# A nanobody against a Roseobacteraceae Hpt domain

The target is an Hpt domain-containing protein from Roseobacteraceae: MIDWNRVKILRTELGAENFADVVGLFLDEMETELPKLPHADTQSELVDLLHFLKGGALNLGFAEFSELCRDGETKATGHGPQDVNIRQIVASYHQSRACFVDGLDKIDTD

The starting binder is a 118-residue nanobody (VHH): QVQLQESGGGLVQAGGSLRLSCAASGYRGRFFNMGWYRQAPGKEREFVAAINIVGITNYADSVKGRFTISRDNAKNTVYLQMNSLKPEDTAVYYCAASFDLLGDFDYWGQGTQVTVSS

Here is the predicted structure of the unmutated complex.
């Protein structure tokens, strides 16, 4: 669910002093955009949303969620937005976030 | 849709300076990486410089000490200060951006011509 090697790469790239702030920024930005998925009016809007969420997810190591965003982006582009399982994508985000926060607390105490 | 637009290119004498800008529109959040690539006639596109969301920079060896990349996160705008320009810096310069730390750049500008005369 979470690629902790990817999380470690992010922490190394940002430095310890910037890591928490940038993690918070990405979580806030994804959570601002995630609720828009059920209401995306056009194929272009849905593709743009999924592409953005995929990028944030990859940075935080949300491996499963990022794959669902990538698959959804592909379906929306080639077949149409009606084939994208929005509920599955949203549920995966919340599961990934819970797993990430739990694992992050353990890393920070080390 | 995300769009990137470069500006600041032109003709300059060797030893001179130019400052390139790249403005983003249609974005949803801050790009993780922004950068510059260039392509001279008959050559492949090559990396010039990149800057991440916290201001950490990376440069091609050929431009280190002469070029400085910077960004304004509030505007998703990236700049390239080019000093001590050489004729071999002549190229079309492309702005690039991505939301992903490790992924390829997803968004590209149309490019701006920089020509350095002897």
């Amino acid at each position: 669910m979470i690629d902790w090697n990817r999380v470690k790469i992010l922490r190394t790239e940002l430095g310890a002093e910037n890591f928490a702030d940038v993690v918070g920024l990405f979580l806030d930005e994804m959570e601002t955009e995630l609720p828009k998925l059920p209401h995306a009016d056009t194929q272009s809007e849905l593709v743009d949303l999924l592409h953005f969420l995929k990028g944030g997810a990859l940075n935080l190591g949300f491996a499963e969620f990022s794959e669902l965003c990538r698959d959804g982006e592909t379906k929306a582009t080639g077949h149409g937005p009606q084939d994208v399982n929005i509920r599955q994508i949203v549920a995966s985000y919340h599961q990934s976030r819970a797993c990430f926060v739990d694992g992050l607390d353990k890393i920070d105490t080390d | 849709q995300v769009q990137l637009q470069e500006s600041g290119g032109g003709l300059v004498q060797a030893g001179g300076s130019l400052r390139l800008s790249c403005a983003a529109s249609g974005y949803r959040g801050r790009f993780f990486n922004m950068g510059w690539y260039r392509q001279a006639p008959g050559k492949e596109r090559e990396f010039v410089a990149a800057i991440n969301i916290v201001g950490i920079t990376n440069y091609a060896d050929s431009v280190k000490g002469r070029f400085t990349i910077s960004r304004d996160n509030a505007k998703n705008t990236v700049y390239l200060q080019m000093n001590s320009l050489k004729p071999e810096d002549t190229a079309v310069y492309y702005c690039a951006a991505s939301f992903d730390l490790l992924g390829d750049f997803d968004y590209w500008g149309q490019g701006t011509q920089v020509t350095v005369s002897s």

The site is helical. On the target, Leu10, Leu14, Val22, Leu25 and Phe26 offer a hydrophobic patch, while His51, Phe52, Gly55, Leu58 and Asn59 lie along another helix. Its charged residues include Arg6, Glu13, Glu29, Glu33, Glu45 and Asp48.

All structures here are models, and every effect on binding is a prediction drawn from them. Nanobody numbering is sequential, and each trial modifies the template, the best design so far.

## CDR3 and the hydrophobic patch

Against the starting template, Leu102 to Phe with Tyr107 to Val is predicted to leave a poorer binder. In the template's CDR3, Leu102 rests against target Arg6 and Ile9, and Tyr107 packs and hydrogen-bonds with target His51. The variant has no reliable pose, so its contacts cannot show which substitution is responsible.

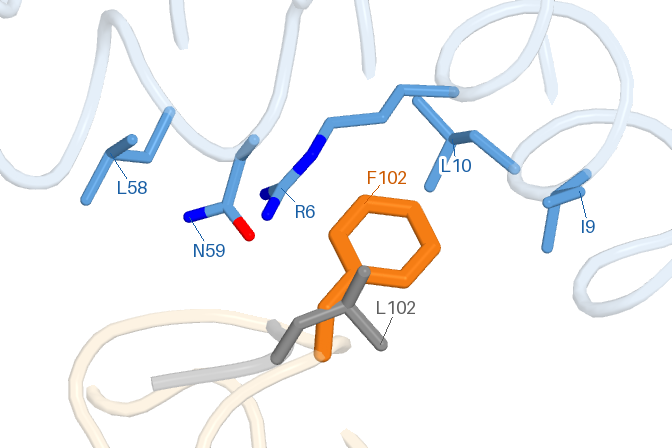
Leu102 to Phe near target Arg6 and Ile9, with the old side chain gray, the new one orange and target residues blue. The close-ups each come from a single predicted structure, whose polar contacts are dashed; the text goes by what most predictions agree on, which may be fewer bonds.

For Phe99 to Pro with Asp106 to Ser, predicted binding stays about level, and the template stands. Pro99 keeps the backbone hydrogen bond to target Asn59 but gives up packing on Phe52 and Gly55. Ser106 only grazes target His51, which Asp106 hydrogen-bonds. Binder Tyr27 now meets Phe52, perhaps compensating.

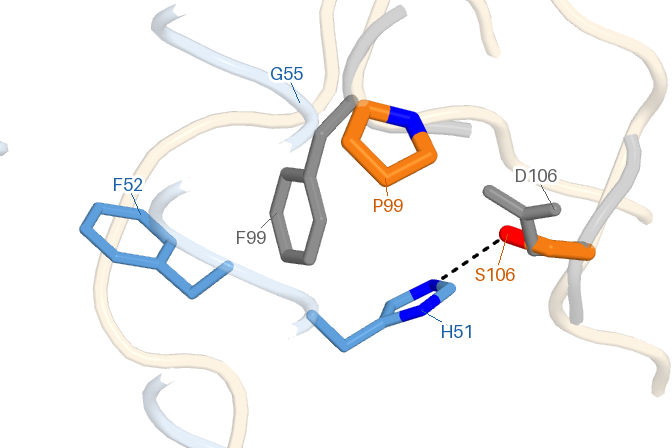
Phe99 to Pro and Asp106 to Ser beside target His51, Phe52 and Gly55.

Incorporating Leu102 to Thr alone is expected to reduce affinity. A short, polar side chain may be a poor partner for target Ile9 and the aliphatic stem of Arg6, although the model is too uncertain to show its contacts.

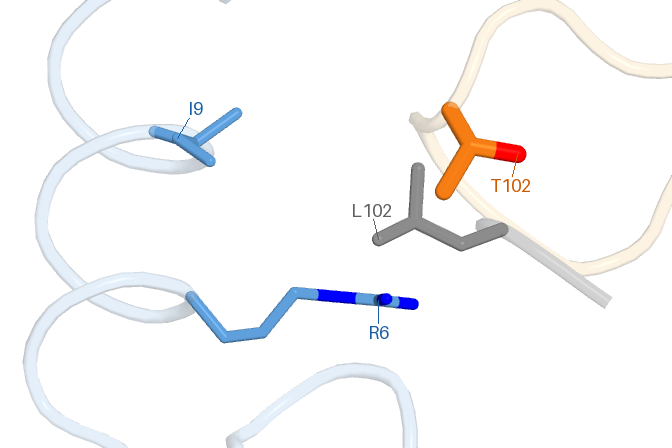
Leu102 to Thr near target Arg6 and Ile9.

Leu102 to Ile with Tyr107 to Leu is predicted to make a much poorer binder. Ile102 stays hydrophobic but branches closer to the backbone, and Leu107 cannot repeat tyrosine's hydrogen bond to target His51. With no dependable pose, the size of the loss goes unexplained.

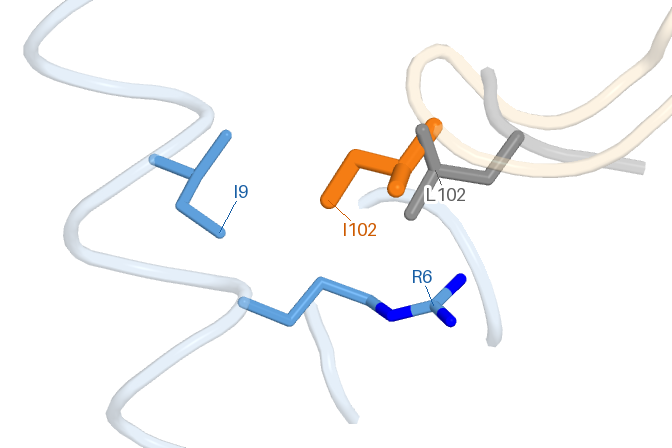
Leu102 to Ile near target Arg6 and Ile9.

With Phe32 to Glu and Tyr107 to Phe, predicted binding drops sharply. Phe32, in CDR1, lies against target Leu10, Leu14 and Phe26, where burying a carboxylate should be costly. That is only a plausible cause, since residue 107 also loses its hydroxyl and the pose is unresolved.

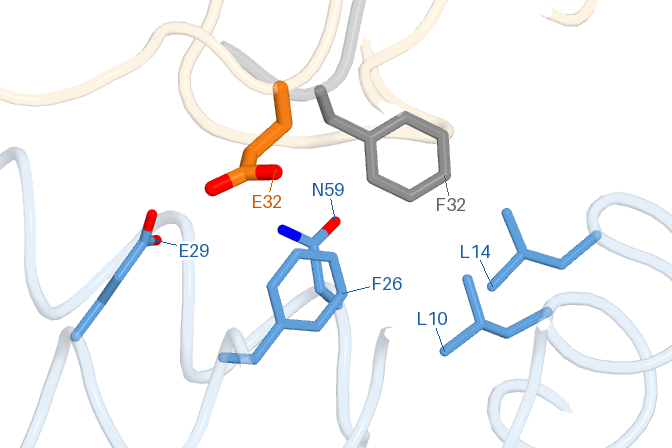
Phe32 to Glu among target Leu10, Leu14 and Phe26.

Introducing Phe99 to Val and Tyr107 to Ile is expected to lower affinity. Val99 keeps the backbone bond to target Asn59 without packing on Phe52 or Gly55, and Ile107 finds no stable partner. Binder Tyr27 picks up target His51, but binder Arg30 loses its backbone bond to target Glu29. Proline sheds the same packing at 99 without a net penalty, so that loss alone seems an insufficient explanation.

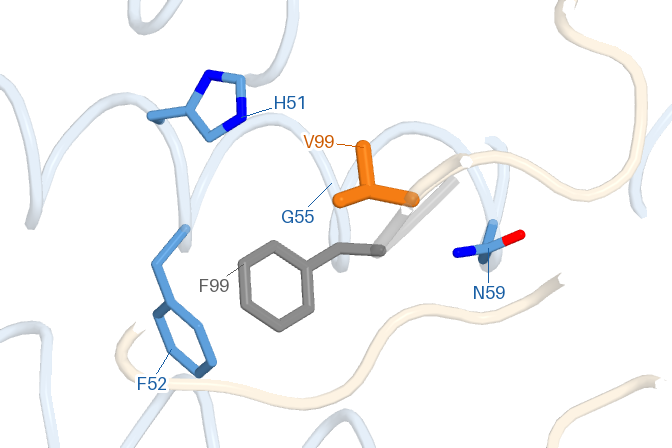
Phe99 to Val beside target His51, Phe52, Gly55 and Asn59.

## Around the His51 helix

Against the template, Phe99 to Tyr with Asp100 to Gln is predicted to give a far better binder, and both are carried forward. Tyr99 retains the packing on target Phe52 and the backbone bond to Asn59. Gln100 gives up aspartate's salt bridge with target Arg6, stays on Leu58 and takes over Gly55, while binder Leu102 leaves Ile9. A longer, neutral side chain may suit the helix surface that glycine leaves open, but neither substitution can be credited alone.

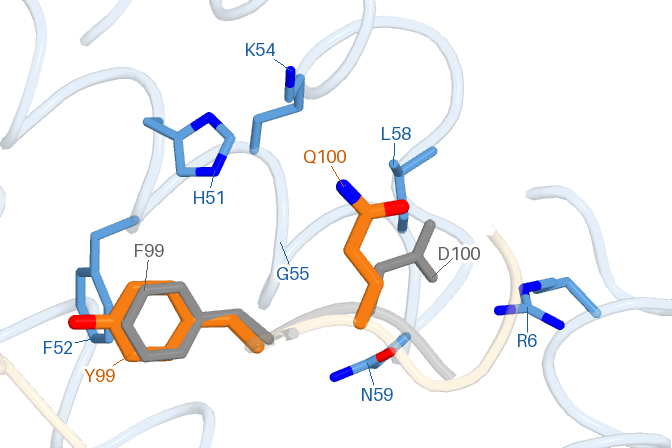
Phe99 to Tyr and Asp100 to Gln near target Arg6, Phe52, Gly55, Leu58 and Asn59.

For Phe32 to Met with Asp106 to Asn, computed binding falls steeply. Met32 holds target Phe26 but lets go of Leu10 and Leu14, and Asn106 no longer engages His51. Binder Ile53, Val54 and Gln100 also lose packing, though Leu101 and Leu102 gain some. A flexible chain may support this patch less well than a flat ring, but the two substitutions are confounded.

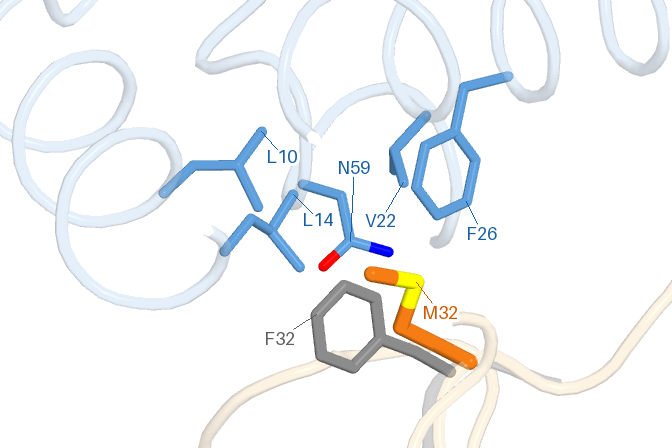
Phe32 to Met among target Leu10, Leu14 and Phe26.

Incorporating Tyr107 to Asn is expected to leave affinity about the same, so it is not adopted. In this template Tyr107 only packs on target His51. Asn107 makes no lasting contact, but binder Tyr99 takes up His51 and binder Arg28 packs on target Asp48. The ring at 107 appears dispensable here.

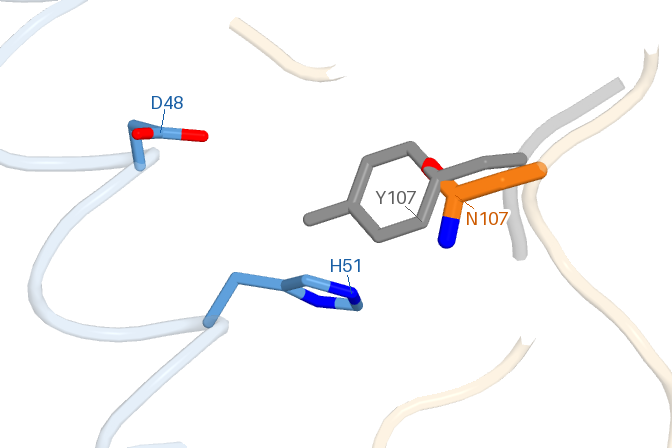
Tyr107 to Asn near target Asp48 and His51.

Arg30 to Thr with Tyr107 to Lys is predicted to yield a better binder, which becomes the template. Thr30, in CDR1, loses arginine's packing on target Leu25 but keeps the backbone bond to Glu29 and adds another hydrogen bond to it, as suits a small hydroxyl side chain. Lys107 scarcely reaches target His51, and binder Asp106 stops packing there. The Tyr99 and Arg28 contacts seen with Asn107 recur, which hints that Thr30 contributes, without isolating it.

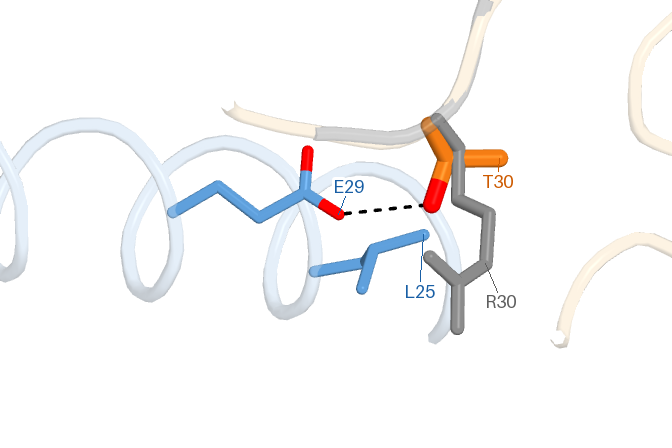
Arg30 to Thr beside target Leu25 and Glu29.

## CDR1, CDR2 and the Arg6 helix

With Thr30 to Phe and Asn52 to Tyr, predicted binding goes down a long way. Phe30 keeps the backbone bond to target Glu29 but replaces the other hydrogen bond with packing, a poor match for a carboxylate. Tyr52, in CDR2, preserves asparagine's hydrogen bond to target Glu13 and also packs against it. The added bulk may shift the loops: binder Phe32 trades target Leu10 and Leu14 for Leu25, and Ile53 leaves Val22, although binder Ile56 and Leu101 reach Leu14.

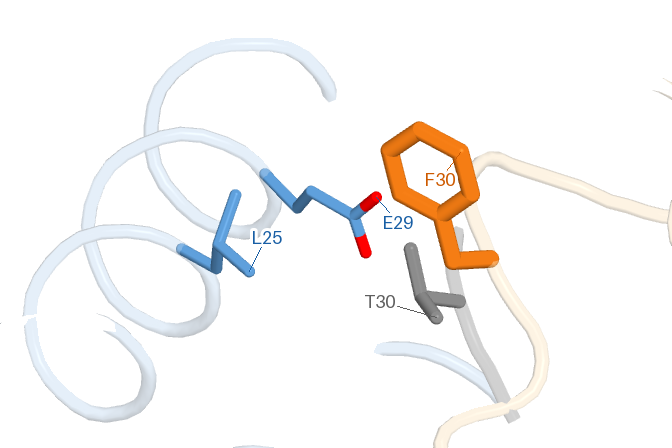
Thr30 to Phe beside target Leu25 and Glu29.

Introducing Leu102 to Val is expected to have little effect on affinity, and the template keeps leucine. Leu102 now packs only on target Arg6, which valine just brushes. That contact seems to matter little here. Threonine's penalty may therefore reflect polarity more than size, though it comes from an earlier template.

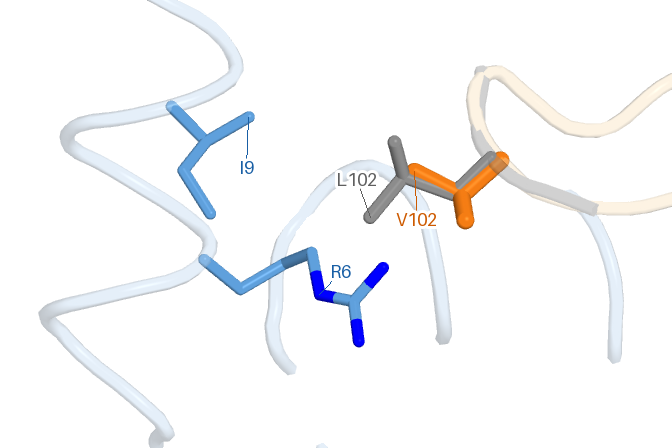
Leu102 to Val near target Arg6 and Ile9.

Against the template, Leu101 to Glu is predicted to leave a better binder and is retained. Leucine packs on target Leu10 and Glu13, whereas glutamate forms a salt bridge with Arg6, and both make the backbone bond to Asn59. Binder Thr30 gains target Leu25, Phe32 exchanges Leu14 for Asn59, and Gln100 leaves Leu58. The salt bridge apparently outweighs both the lost packing and the like charge of nearby Glu13.

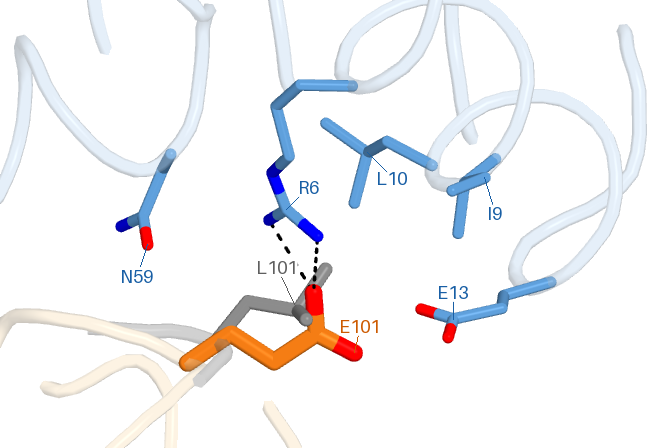
Leu101 to Glu among target Arg6, Leu10, Glu13 and Asn59.

For Phe32 to Tyr, computed binding goes down. Tyr32 keeps target Leu10 and Phe26, leaves Asn59, adds Leu14 and Glu13, and hydrogen-bonds to Glu13. These richer contacts do not explain the decline, though partly burying a hydroxyl may cost more than its bond returns.

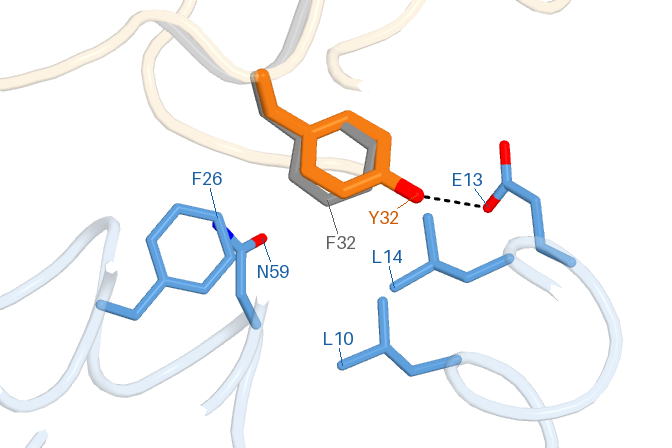
Phe32 to Tyr among target Leu10, Glu13, Leu14, Phe26 and Asn59.

Incorporating Ile53 to Phe is expected to weaken affinity. This CDR2 residue stays on target Val22 but moves from Phe26 to Leu25, and binder Thr30 loses its own Leu25 contact. The ring may be too large for the space that isoleucine fills.

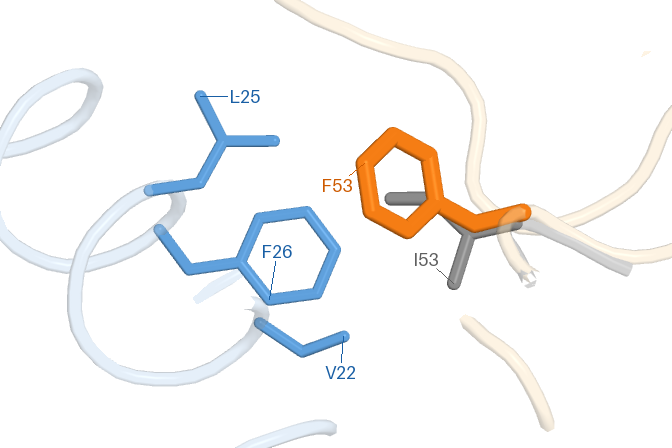
Ile53 to Phe beside target Val22, Leu25 and Phe26.

Gly29 to Ser with Glu101 to Val is predicted to produce a much poorer binder. Ser29, in CDR1, packs on target Phe52, which glycine hardly contacts. Val101 packs on target Asn59 and keeps the backbone bond, but forfeits the Arg6 salt bridge. Binder Gln1 and Thr30 lose packing, and Phe32 returns from Asn59 to Leu14. The missing charge probably matters, though serine may also restrict a backbone that glycine leaves flexible.

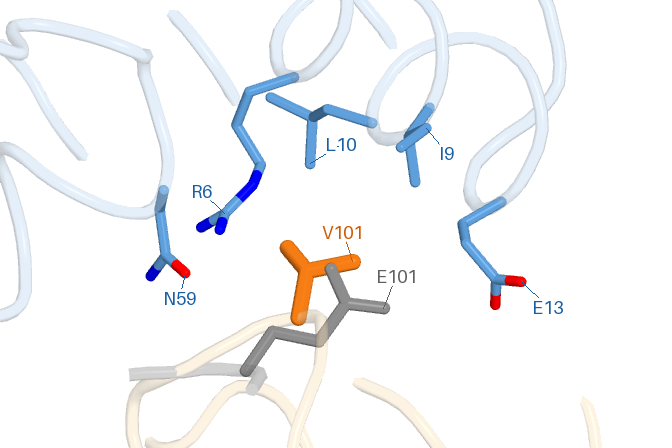
Glu101 to Val among target Arg6, Leu10, Glu13 and Asn59.

## What the target asks of a binder

The best design carries Arg30 to Thr, Phe99 to Tyr, Asp100 to Gln, Leu101 to Glu and Tyr107 to Lys. Its interface is modelled with confidence, and it is predicted to bind far better than the starting nanobody.

Its sequence is: QVQLQESGGGLVQAGGSLRLSCAASGYRGTFFNMGWYRQAPGKEREFVAAINIVGITNYADSVKGRFTISRDNAKNTVYLQMNSLKPEDTAVYYCAASYQELGDFDKWGQGTQVTVSS

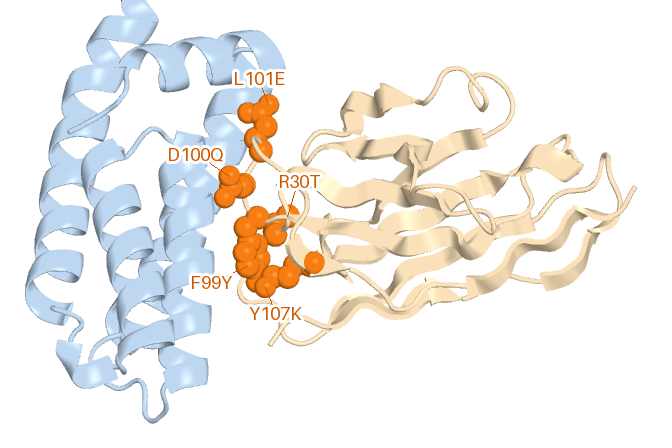
The final complex, with the target pale blue, the binder pale orange and side chains that differ from the start as orange spheres.

On the hydrophobic patch, the predictions favor binder Phe32 against target Leu10 and Phe26, and compact Ile53 against Val22 and Phe26. At target Glu29, they favor a small hydrogen-bonding partner, Thr30. Binder Arg28 forms salt bridges with target Glu33, Glu45 and Asp48, and Val54 packs on Leu14 and Asn18, but neither is varied in these trials.

In CDR3, the predictions favor the pair of aromatic Tyr99, on target His51 and Phe52, and neutral Gln100, over Gly55. They also favor acidic Glu101 facing target Arg6, the one gain isolated by a single substitution. The backbones of 99 and 101 hydrogen-bond to target Asn59, and Asp106 bonds to His51. In the later templates, 102 accepts leucine or valine and 107 needs no ring.

The predictions argue against tyrosine at 32, phenylalanine at 53, threonine at 102 and a hydrophobic residue in place of Glu101. On evidence from paired substitutions only, they also discourage glutamate or methionine at 32 and added aromatic bulk at 30 and 52.